# A nanobody interface on a bacterial GIY-YIG protein

The target is a bacterial protein containing a GIY-YIG domain. The site considered here is a stretch of β-strand together with the helices and loops around it.

Target sequence: MELSYVYILRCSDGTYYTGVASNLEKRLVDHQMGEDPKSYTAKRRPVELVWYSEFSDITIAISKEKQIKNWSKFKKEALIAGRYSDLPNLAKKKFN

Starting nanobody (VHH) sequence: QVQLQESGGGLVQAGGSLRLSCTTSGFTRSSYVMSWFRQAPGEEREFVGEIIWLSGVARYADSVKGRFTISRDNAKNTFYLQMNSLKTEDTAVYYCARSRSYGFGYSESDYDPWGQGTQVTVSS

The predicted pose of the binder on its target:
């Protein structure tokens, strides 16, 4: 069974990037090295891993990545800080 | 199998400082979150703070923010809780714990394993 990770990077301009990867450590290296020079994160390096979650089901991971990607900056910051009472759906449900 | 062992607890006067260590044994993925909790007698365990092992980014409970600092030493498989400006209400058994996810909540079932705990006593 392959594990998947949904993650949030804080970019140098104070914006956030949400992604999903099977190898979080390698993906973070790719972002820091700007492996795709036209990508959002390559233009906003350095980036900082500020949140992630592990999933055993890739379909669930992709769904959560899409949900979180569309969140406002305020909601992403609440997630990063663990302020779940400020979050839709996550405060009321367990992941799995 | 992964095991956690706390050390560095003791008796300290209010206003003083103390540094706790949590050493891992066994294999640990770089994607782990390492956390500190504390428990005073007759109370539930309270989140203190945690660190993303891979990035070194940490966060803290409001009650300790600005006074406590978490850091890690990848070479020694150890993370630390530096406790400054200690108050008598910081008296508790301190536990380290591991999670696979950051920031999803503080349910005790999200953490495995837990350390055995180390006592911190702050006297006035």
């Amino acid at each position: 069974m392959e594990l998947s990770y949904v993650y949030i990077l804080r970019c140098s301009d104070g914006t956030y990037y949400t992604g999903v990867a099977s190898n979080l450590e390698k993906r973070l290296v790719d972002h820091q090295m700007g492996e795709d020079p036209k990508s959002y994160t390559a233009k906003r390096r350095p980036v900082e891993l500020v949140w992630y979650s592990e999933f055993s089901d890739i379909t669930i991971a992709i769904s959560k990545e899409k949900q979180i990607k569309n969140w406002s900056k305020f909601k992403k910051e609440a997630l990063i800080a663990g302020r779940y009472s400020d979050l839709p759906n996550l405060a009321k449900k367990k992941f799995n | 199998q992964v095991q956690l062992q706390e050390s560095g607890g003791g008796l300290v006067q209010a206003g003083g400082s103390l540094r706790l260590s949590c050493t891992t044994s066994g294999f640990t993925r770089s994607s782990y979150v390492m956390s500190w909790f504390r428990q005073a007698p007759g109370e539930e365990r309270e989140f203190v703070g945690e660190i993303i092992w891979l990035s070194g980014v940490a966060r803290y409970a409001d009650s300790v923010k600005g006074r406590f600092t978490i850091s890690r030493d990848n070479a020694k498989n150890t993370f630390y809780l530096q406790m400054n400006s200690l108050k008598t209400e910081d008296t508790a058994v301190y536990y380290c714990a591991r999670s696979r996810s950051y920031g999803f909540g503080y349910s005790e079932s999200d953490y495995d394993p837990w350390g055995q705990g180390t006592q911190v006593t702050v006297s006035s």

The target strand runs from E48 to E54, with the hydrophobic and aromatic residues L49, V50, W51 and Y52 between its acidic ends. Around it lie target Y5 on another strand, L24, E25 and Y84 in helices, and L90 and K93 in a loop. Numbering is sequential along each chain, with no antibody scheme applied.

Every structure and outcome here is computed, and none comes from a binding measurement. Each design is built on and compared with the baseline, the best design so far, which at first is the starting nanobody.

## The CDR loops along the target strand

The first design, R29F/I52M, ranks worse than the baseline. Binder R29 in CDR1 has no consistent partner on the target, while I52 in CDR2 rests against target L49, V50 and Y52. The variant cannot be placed reliably, so its contacts are unknown. Flexible methionine may fit that hydrophobic patch less neatly than branched isoleucine, but R29F could also be responsible.

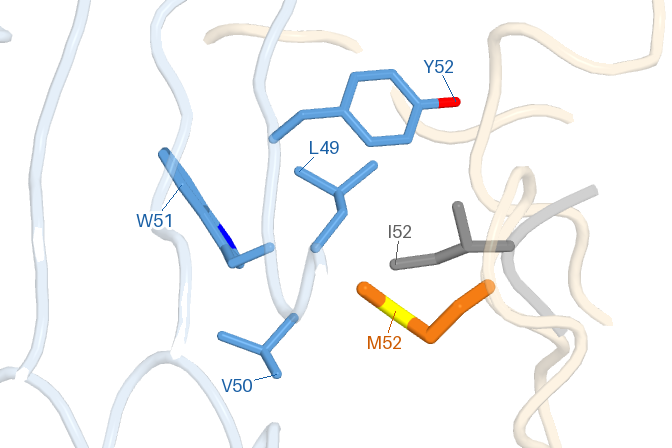
I52M beside target L49, V50, W51 and Y52, with the old side chain gray, the new one orange and target residues blue. Throughout, dashed lines are the polar contacts of just the one model drawn; a bond that most other predictions lack is treated as absent in the text.

S31G/S101I also ranks worse. In the baseline, binder S31 in CDR1 lies against target Y5 and Y52, and its backbone hydrogen-bonds to Y52. Binder S101 in CDR3 hydrogen-bonds to target S53 and the backbone of E54. No dependable pose emerges for the variant. Glycine removes a side chain and isoleucine removes a hydroxyl while adding bulk, so either change could explain the result.

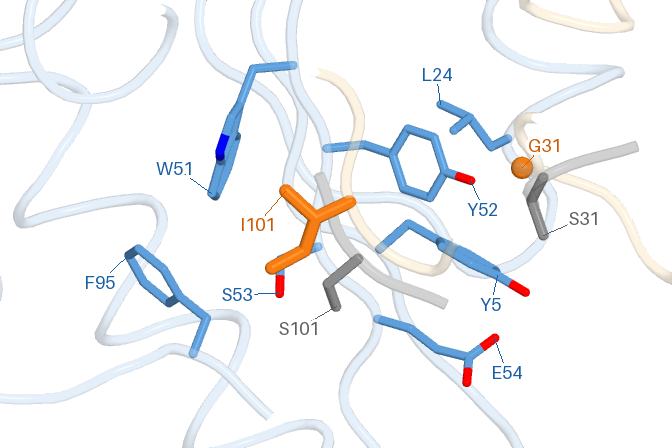
S31G and S101I with target Y5, Y52, S53 and E54.

With L54K alone, the design ranks worse. Binder L54 in CDR2 nestles among target L24, E25, L28 and L49, and with lysine there the nanobody's placement becomes uncertain. A positive charge might look like a good partner for target E25, but the other neighbors are leucines, which probably favor a nonpolar side chain.

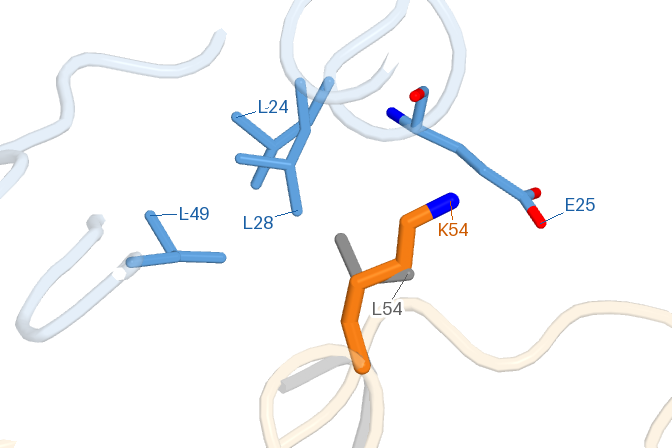
L54K, laid onto the baseline pose, among target L24, E25, L28 and L49.

Combining L54G/S101N gives a worse rank too, and no trustworthy model of the complex. Glycine gives up the side chain that reaches the target's leucines. Asparagine remains polar, but it is longer than serine and may not reproduce the hydrogen bonds to target S53 and E54. The two effects cannot be separated here.

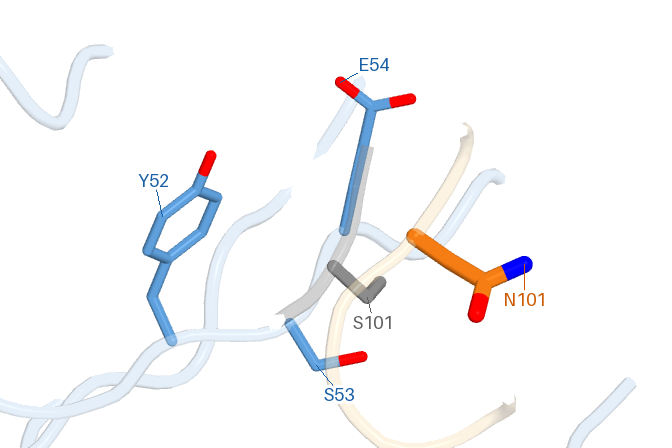
S101N, superimposed on the baseline pose, beside target Y52, S53 and E54.

S31Y/V33D ranks worse than the baseline. Both original CDR1 residues touch target Y52 and hydrogen-bond to it through their backbones, whereas the variant's arrangement is unresolved. Tyrosine may be too large for binder position 31, or aspartate may bring a poorly solvated charge against the target's aromatic ring.

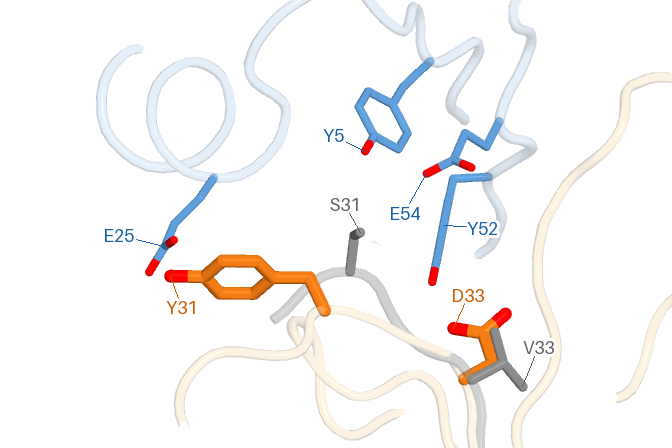
S31Y and V33D, laid onto the baseline pose, with target Y5, E25, Y52 and E54.

## CDR3 and the two ends of the strand

F104L ranks about the same as the baseline. Binder F104 in CDR3 lies against target W51 and S53, with a backbone hydrogen bond to Y84. Leucine keeps W51 and reaches target L90 but gives up the other contacts, and binder S31 loses its packing against target Y52. The aromatic ring appears dispensable, though a tie leaves the baseline unchanged.

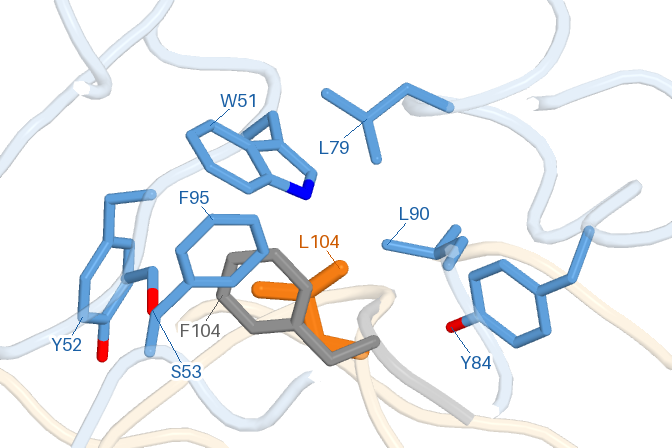
F104L with target W51, S53, Y84 and L90.

The V57R design ranks worse. Binder V57 in CDR2 sits against target E48 and V50. Arginine could in principle pair with E48, but there is no reliable pose to support such a salt bridge. A compact hydrophobic group next to target V50 probably serves better than a long, charged one.

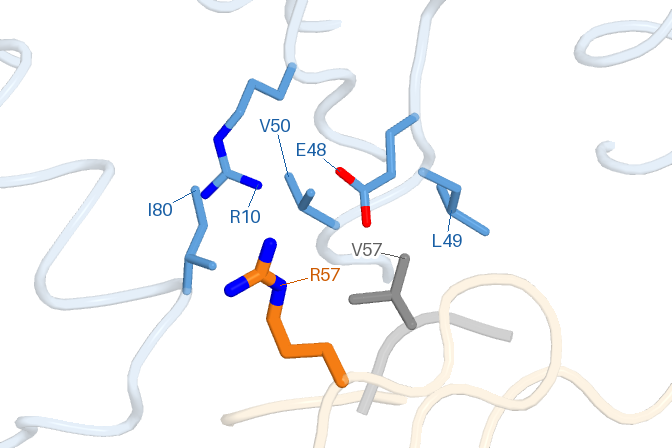
V57R near target R10, E48, L49, V50 and I80.

R100I likewise ranks worse. At the other end of the strand, binder R100 in CDR3 lies along target E54 and forms a salt bridge with it. Isoleucine has neither the charge nor the reach. The variant cannot be positioned with confidence, but loss of this pairing is a plausible cause.

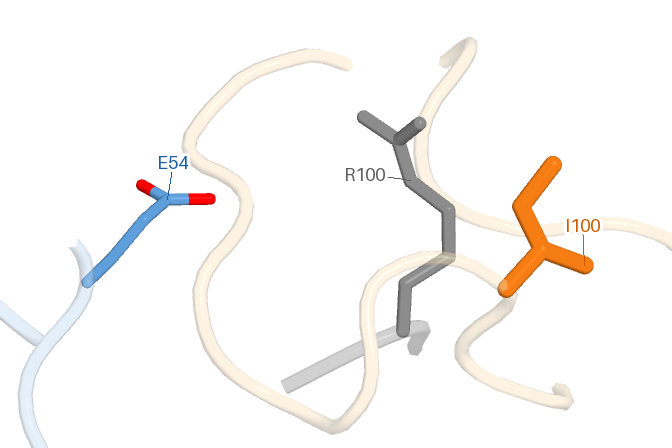
R100I beside target E54.

Next comes L54G/Y102F, which ranks worse. Binder Y102 in CDR3 touches target V50, W51 and Y52, and its backbone hydrogen-bonds to W51 and to the backbone of Y52. Phenylalanine could retain those interactions, although the prediction is too uncertain to tell. Because the design also removes the binder's L54 side chain, it does not show that the tyrosine hydroxyl matters.

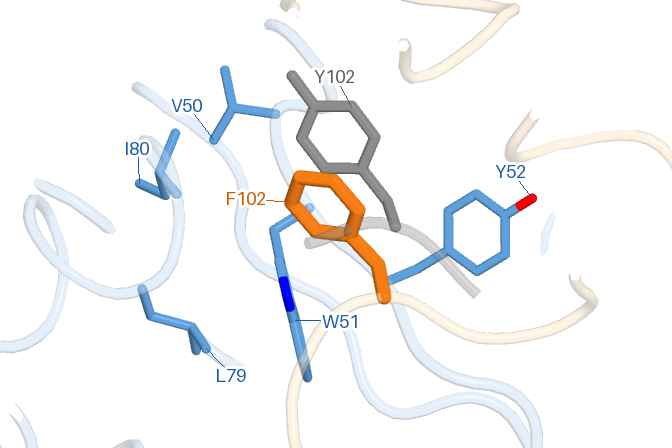
Y102F with target V50, W51, Y52, L79 and I80.

## CDR1 and CDR2 near target Y5 and L49

S31V ranks far better than the baseline, which up to here is still the starting nanobody. Like serine, binder V31 sits against target Y5 and Y52, though without the backbone hydrogen bond to Y52. Its small, branched hydrocarbon side chain probably complements these aromatic rings better than a hydroxyl does. That reading fits the earlier glycine and tyrosine designs, which offer too little or perhaps too much bulk, although each carries another change.

Contacts also shift elsewhere. The backbones of binder R100 and G103 gain hydrogen bonds to target Y52 and W51, respectively, and binder F104 reaches target I68. Meanwhile, the hydrogen bonds from binder V33 to target Y52 and from binder S101 to target S53 disappear, as does the packing of binder Y102 against target V50. S31V is carried forward as the new baseline.

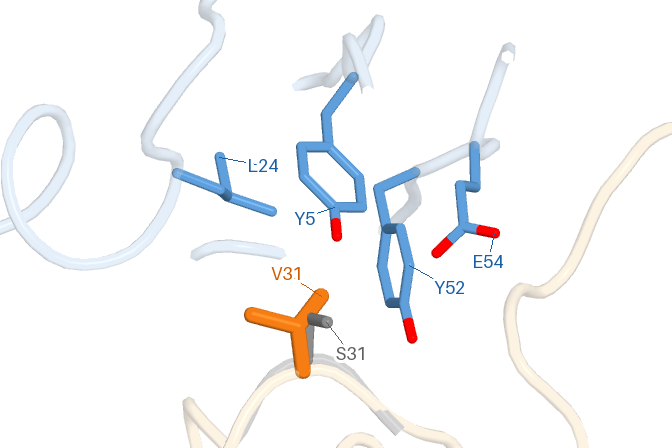
S31V among target Y5, L24, Y52 and E54.

On this background, L54R ranks far worse. Where leucine contacts target L24, E25, L28 and L49, arginine keeps only L28 and forms no salt bridge with E25. CDR1 is disturbed too: binder R29 and V31 lose their contacts with target Y5, and binder Y32 loses its backbone hydrogen bond to target Y52. New backbone hydrogen bonds from binder S30, Y102 and G103 apparently do not compensate. As with lysine, a long cationic side chain seems ill suited to this leucine-rich patch.

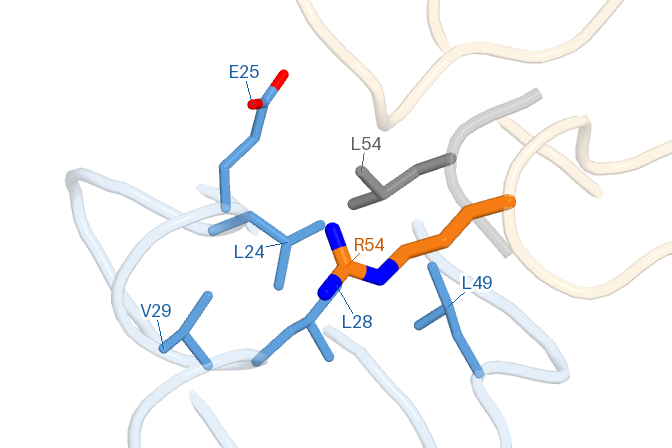
L54R with target L24, E25, L28, V29 and L49.

The CDR2 pair S55L/R59A also ranks far worse. Binder S55 touches target L49 and hydrogen-bonds to its backbone, while binder R59 leans on target A81. The variant has no dependable placement. Leucine cannot supply serine's hydrogen bond and alanine lacks arginine's reach, so either loss, or both, may be to blame.

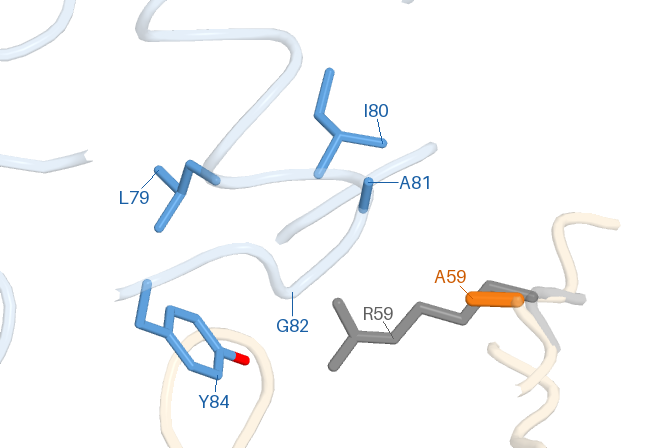
R59A, overlaid on the baseline pose, near target I80, A81, G82 and Y84.

## Around target W51 and Y52

L54R/G103H ranks far worse than the baseline. The backbone of binder G103 in CDR3 hydrogen-bonds to target W51 and to the backbone of Y52, and the variant's contacts cannot be assigned. Histidine might crowd this close approach, but L54R alone already ranks far worse, so the design says little about position 103.

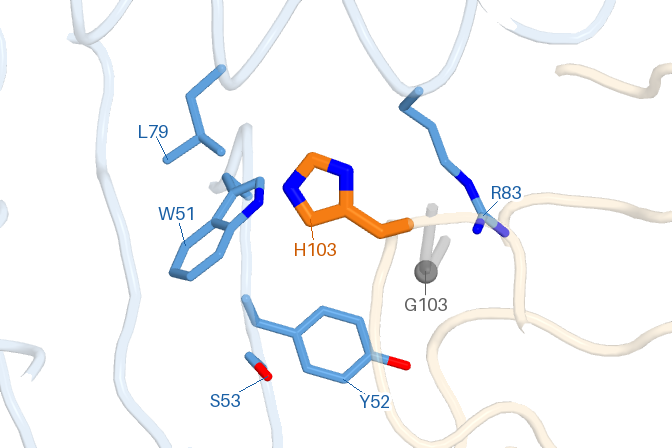
G103H beside target W51, Y52, S53, L79 and R83.

G103I, made on its own, ranks worse. Isoleucine loses glycine's hydrogen bonds to target W51 and Y52 and only grazes S53 and Y84. Neighboring binder F104 also parts from target I68. Glycine's small size and backbone freedom probably let the loop approach the strand in a way that a branched residue hinders.

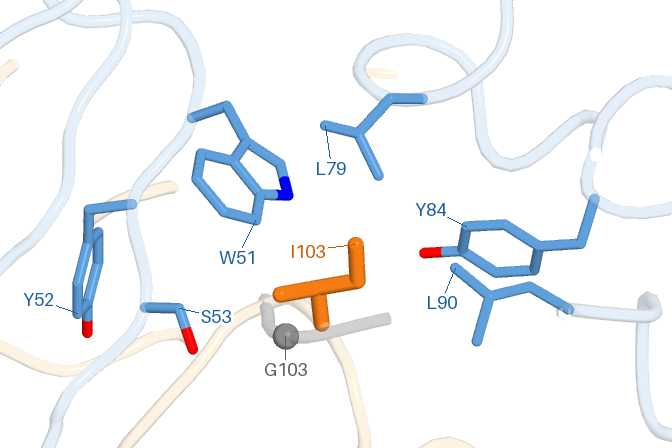
G103I with target W51, Y52, S53 and Y84.

With V33S/W53R, the design ranks better. Binder V33 simply rests against target Y52, whereas serine hydrogen-bonds to it through both side chain and backbone. In CDR2, binder W53 has no stable contact, and its arginine replacement only brushes target E25. Hydrogen bonds form from binder S101 to target S53 and from the binder Y102 backbone to target W51. In exchange, binder R29 loses its hydrogen bond to target Y5, and binder L54 moves off target L24 and L28.

A small, neutral hydroxyl may suit position 33 in a way that the charged aspartate tried earlier does not, and arginine may benefit from the nearby acidic residue. Neither change is tested alone, so neither can take the credit. Both join S31V in the baseline.

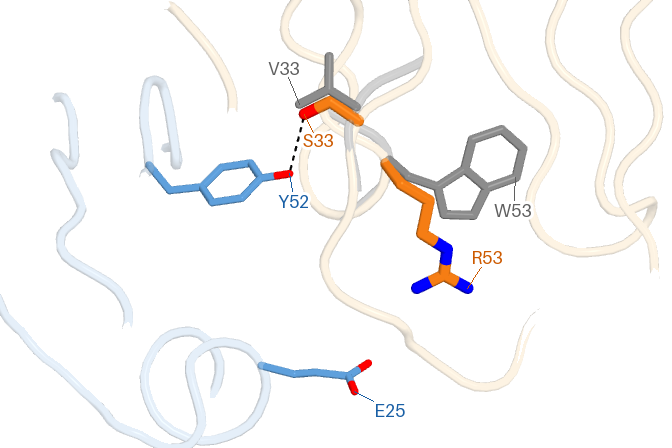
V33S and W53R with target E25 and Y52.

## CDR3 beside target Y84

F104L/Y106G leaves the rank essentially unchanged. In the current baseline, binder F104 contacts target W51, S53, L90 and K93, and its backbone hydrogen-bonds to Y84. Leucine makes only glancing contact with target Y84 and F95, while binder L54 regains target L24. Binder position 106 has no steady partner as either tyrosine or glycine, which may explain its tolerance. Neither change is kept.

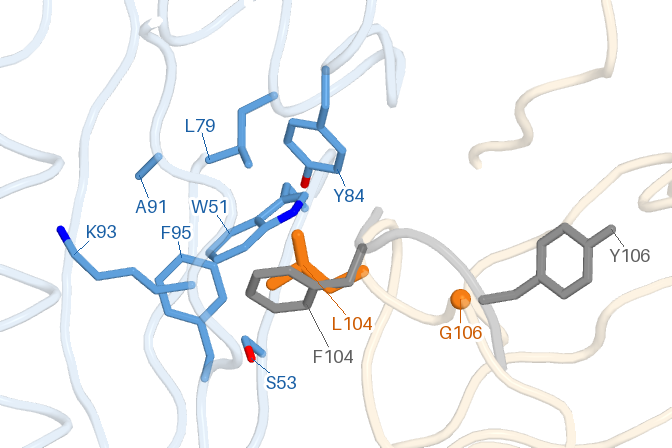
F104L and Y106G with target W51, S53, Y84, K93 and F95.

G105S ranks about level with the baseline and is not carried forward. Glycine and serine both just skim target Y84, and binder L54 again picks up target L24. This position seems to have room for a small side chain without offering it a useful partner.

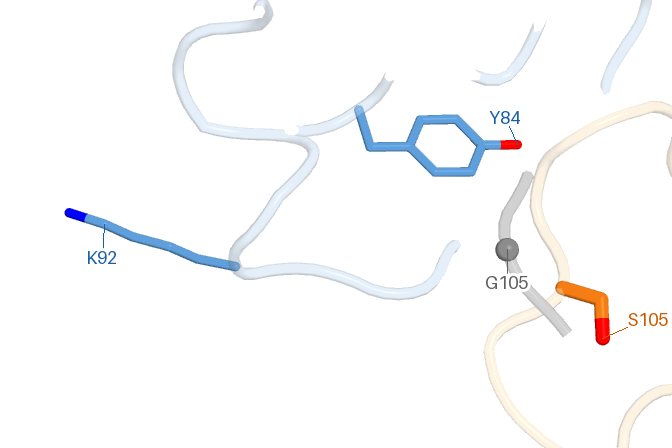
G105S near target Y84 and K92.

F104G also ranks about the same, so phenylalanine stays. Glycine gives up the packing against target W51, S53, L90 and K93 and the hydrogen bond to Y84, retaining only a light touch on Y84. The contacts do not explain why this costs so little. Together with the leucine designs, the result shows that a residue can look well packed in a model yet matter little to the ranking.

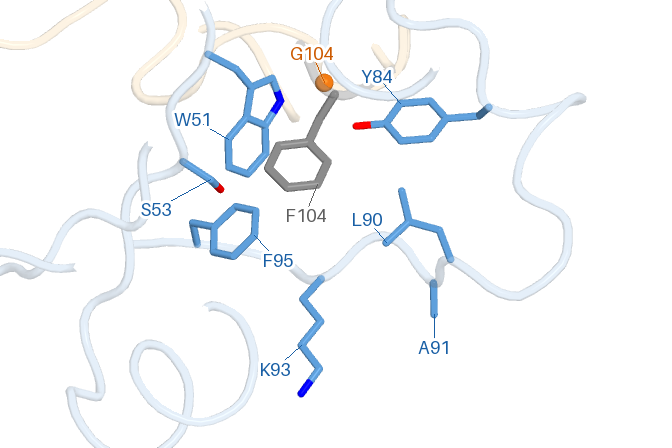
F104G with target W51, S53, Y84, L90 and K93.

## The whole interface

The best design overall is S31V/V33S/W53R. It ranks far better than the starting nanobody, and its interface is predicted with confidence.

Final sequence: QVQLQESGGGLVQAGGSLRLSCTTSGFTRSVYSMSWFRQAPGEEREFVGEIIRLSGVARYADSVKGRFTISRDNAKNTFYLQMNSLKTEDTAVYYCARSRSYGFGYSESDYDPWGQGTQVTVSS

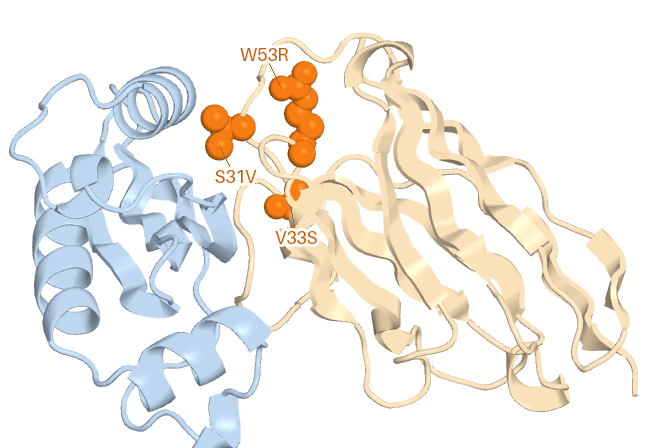
The whole final complex, with the target pale blue, the binder pale orange and the side chains changed by S31V/V33S/W53R as orange spheres.

The predictions favor a binder that hydrogen-bonds along the target strand, especially around Y52, and covers the neighboring hydrophobic patches with modestly sized side chains. In CDR1, the clearest preference is for valine at position 31, against target Y5, L24 and Y52. Serine at 33, hydrogen-bonded to target Y52, is favored in combination with arginine at binder position 53.

In CDR2, the predictions favor aliphatic side chains at 54 and 57, facing target L49 and V50. Binder I52 and the hydrogen-bonding S55 also look worth keeping, though the evidence comes from paired changes. In CDR3, they favor arginine at 100 beside target E54 and glycine at 103. Paired changes offer weaker support for the small hydroxyl of binder S101, and binder Y102 supplies aromatic packing and backbone pairing with the strand. Binder positions 104 to 106 tolerate the changes tried without gaining from them.

The changes to avoid, by these predictions, are long positive side chains at binder 54 or 57, even with target glutamates nearby, isoleucine in place of R100, and bulk at 103. Designs with glycine or tyrosine at 31, aspartate at 33 or glycine at 54 also rank worse, although none of those changes is isolated.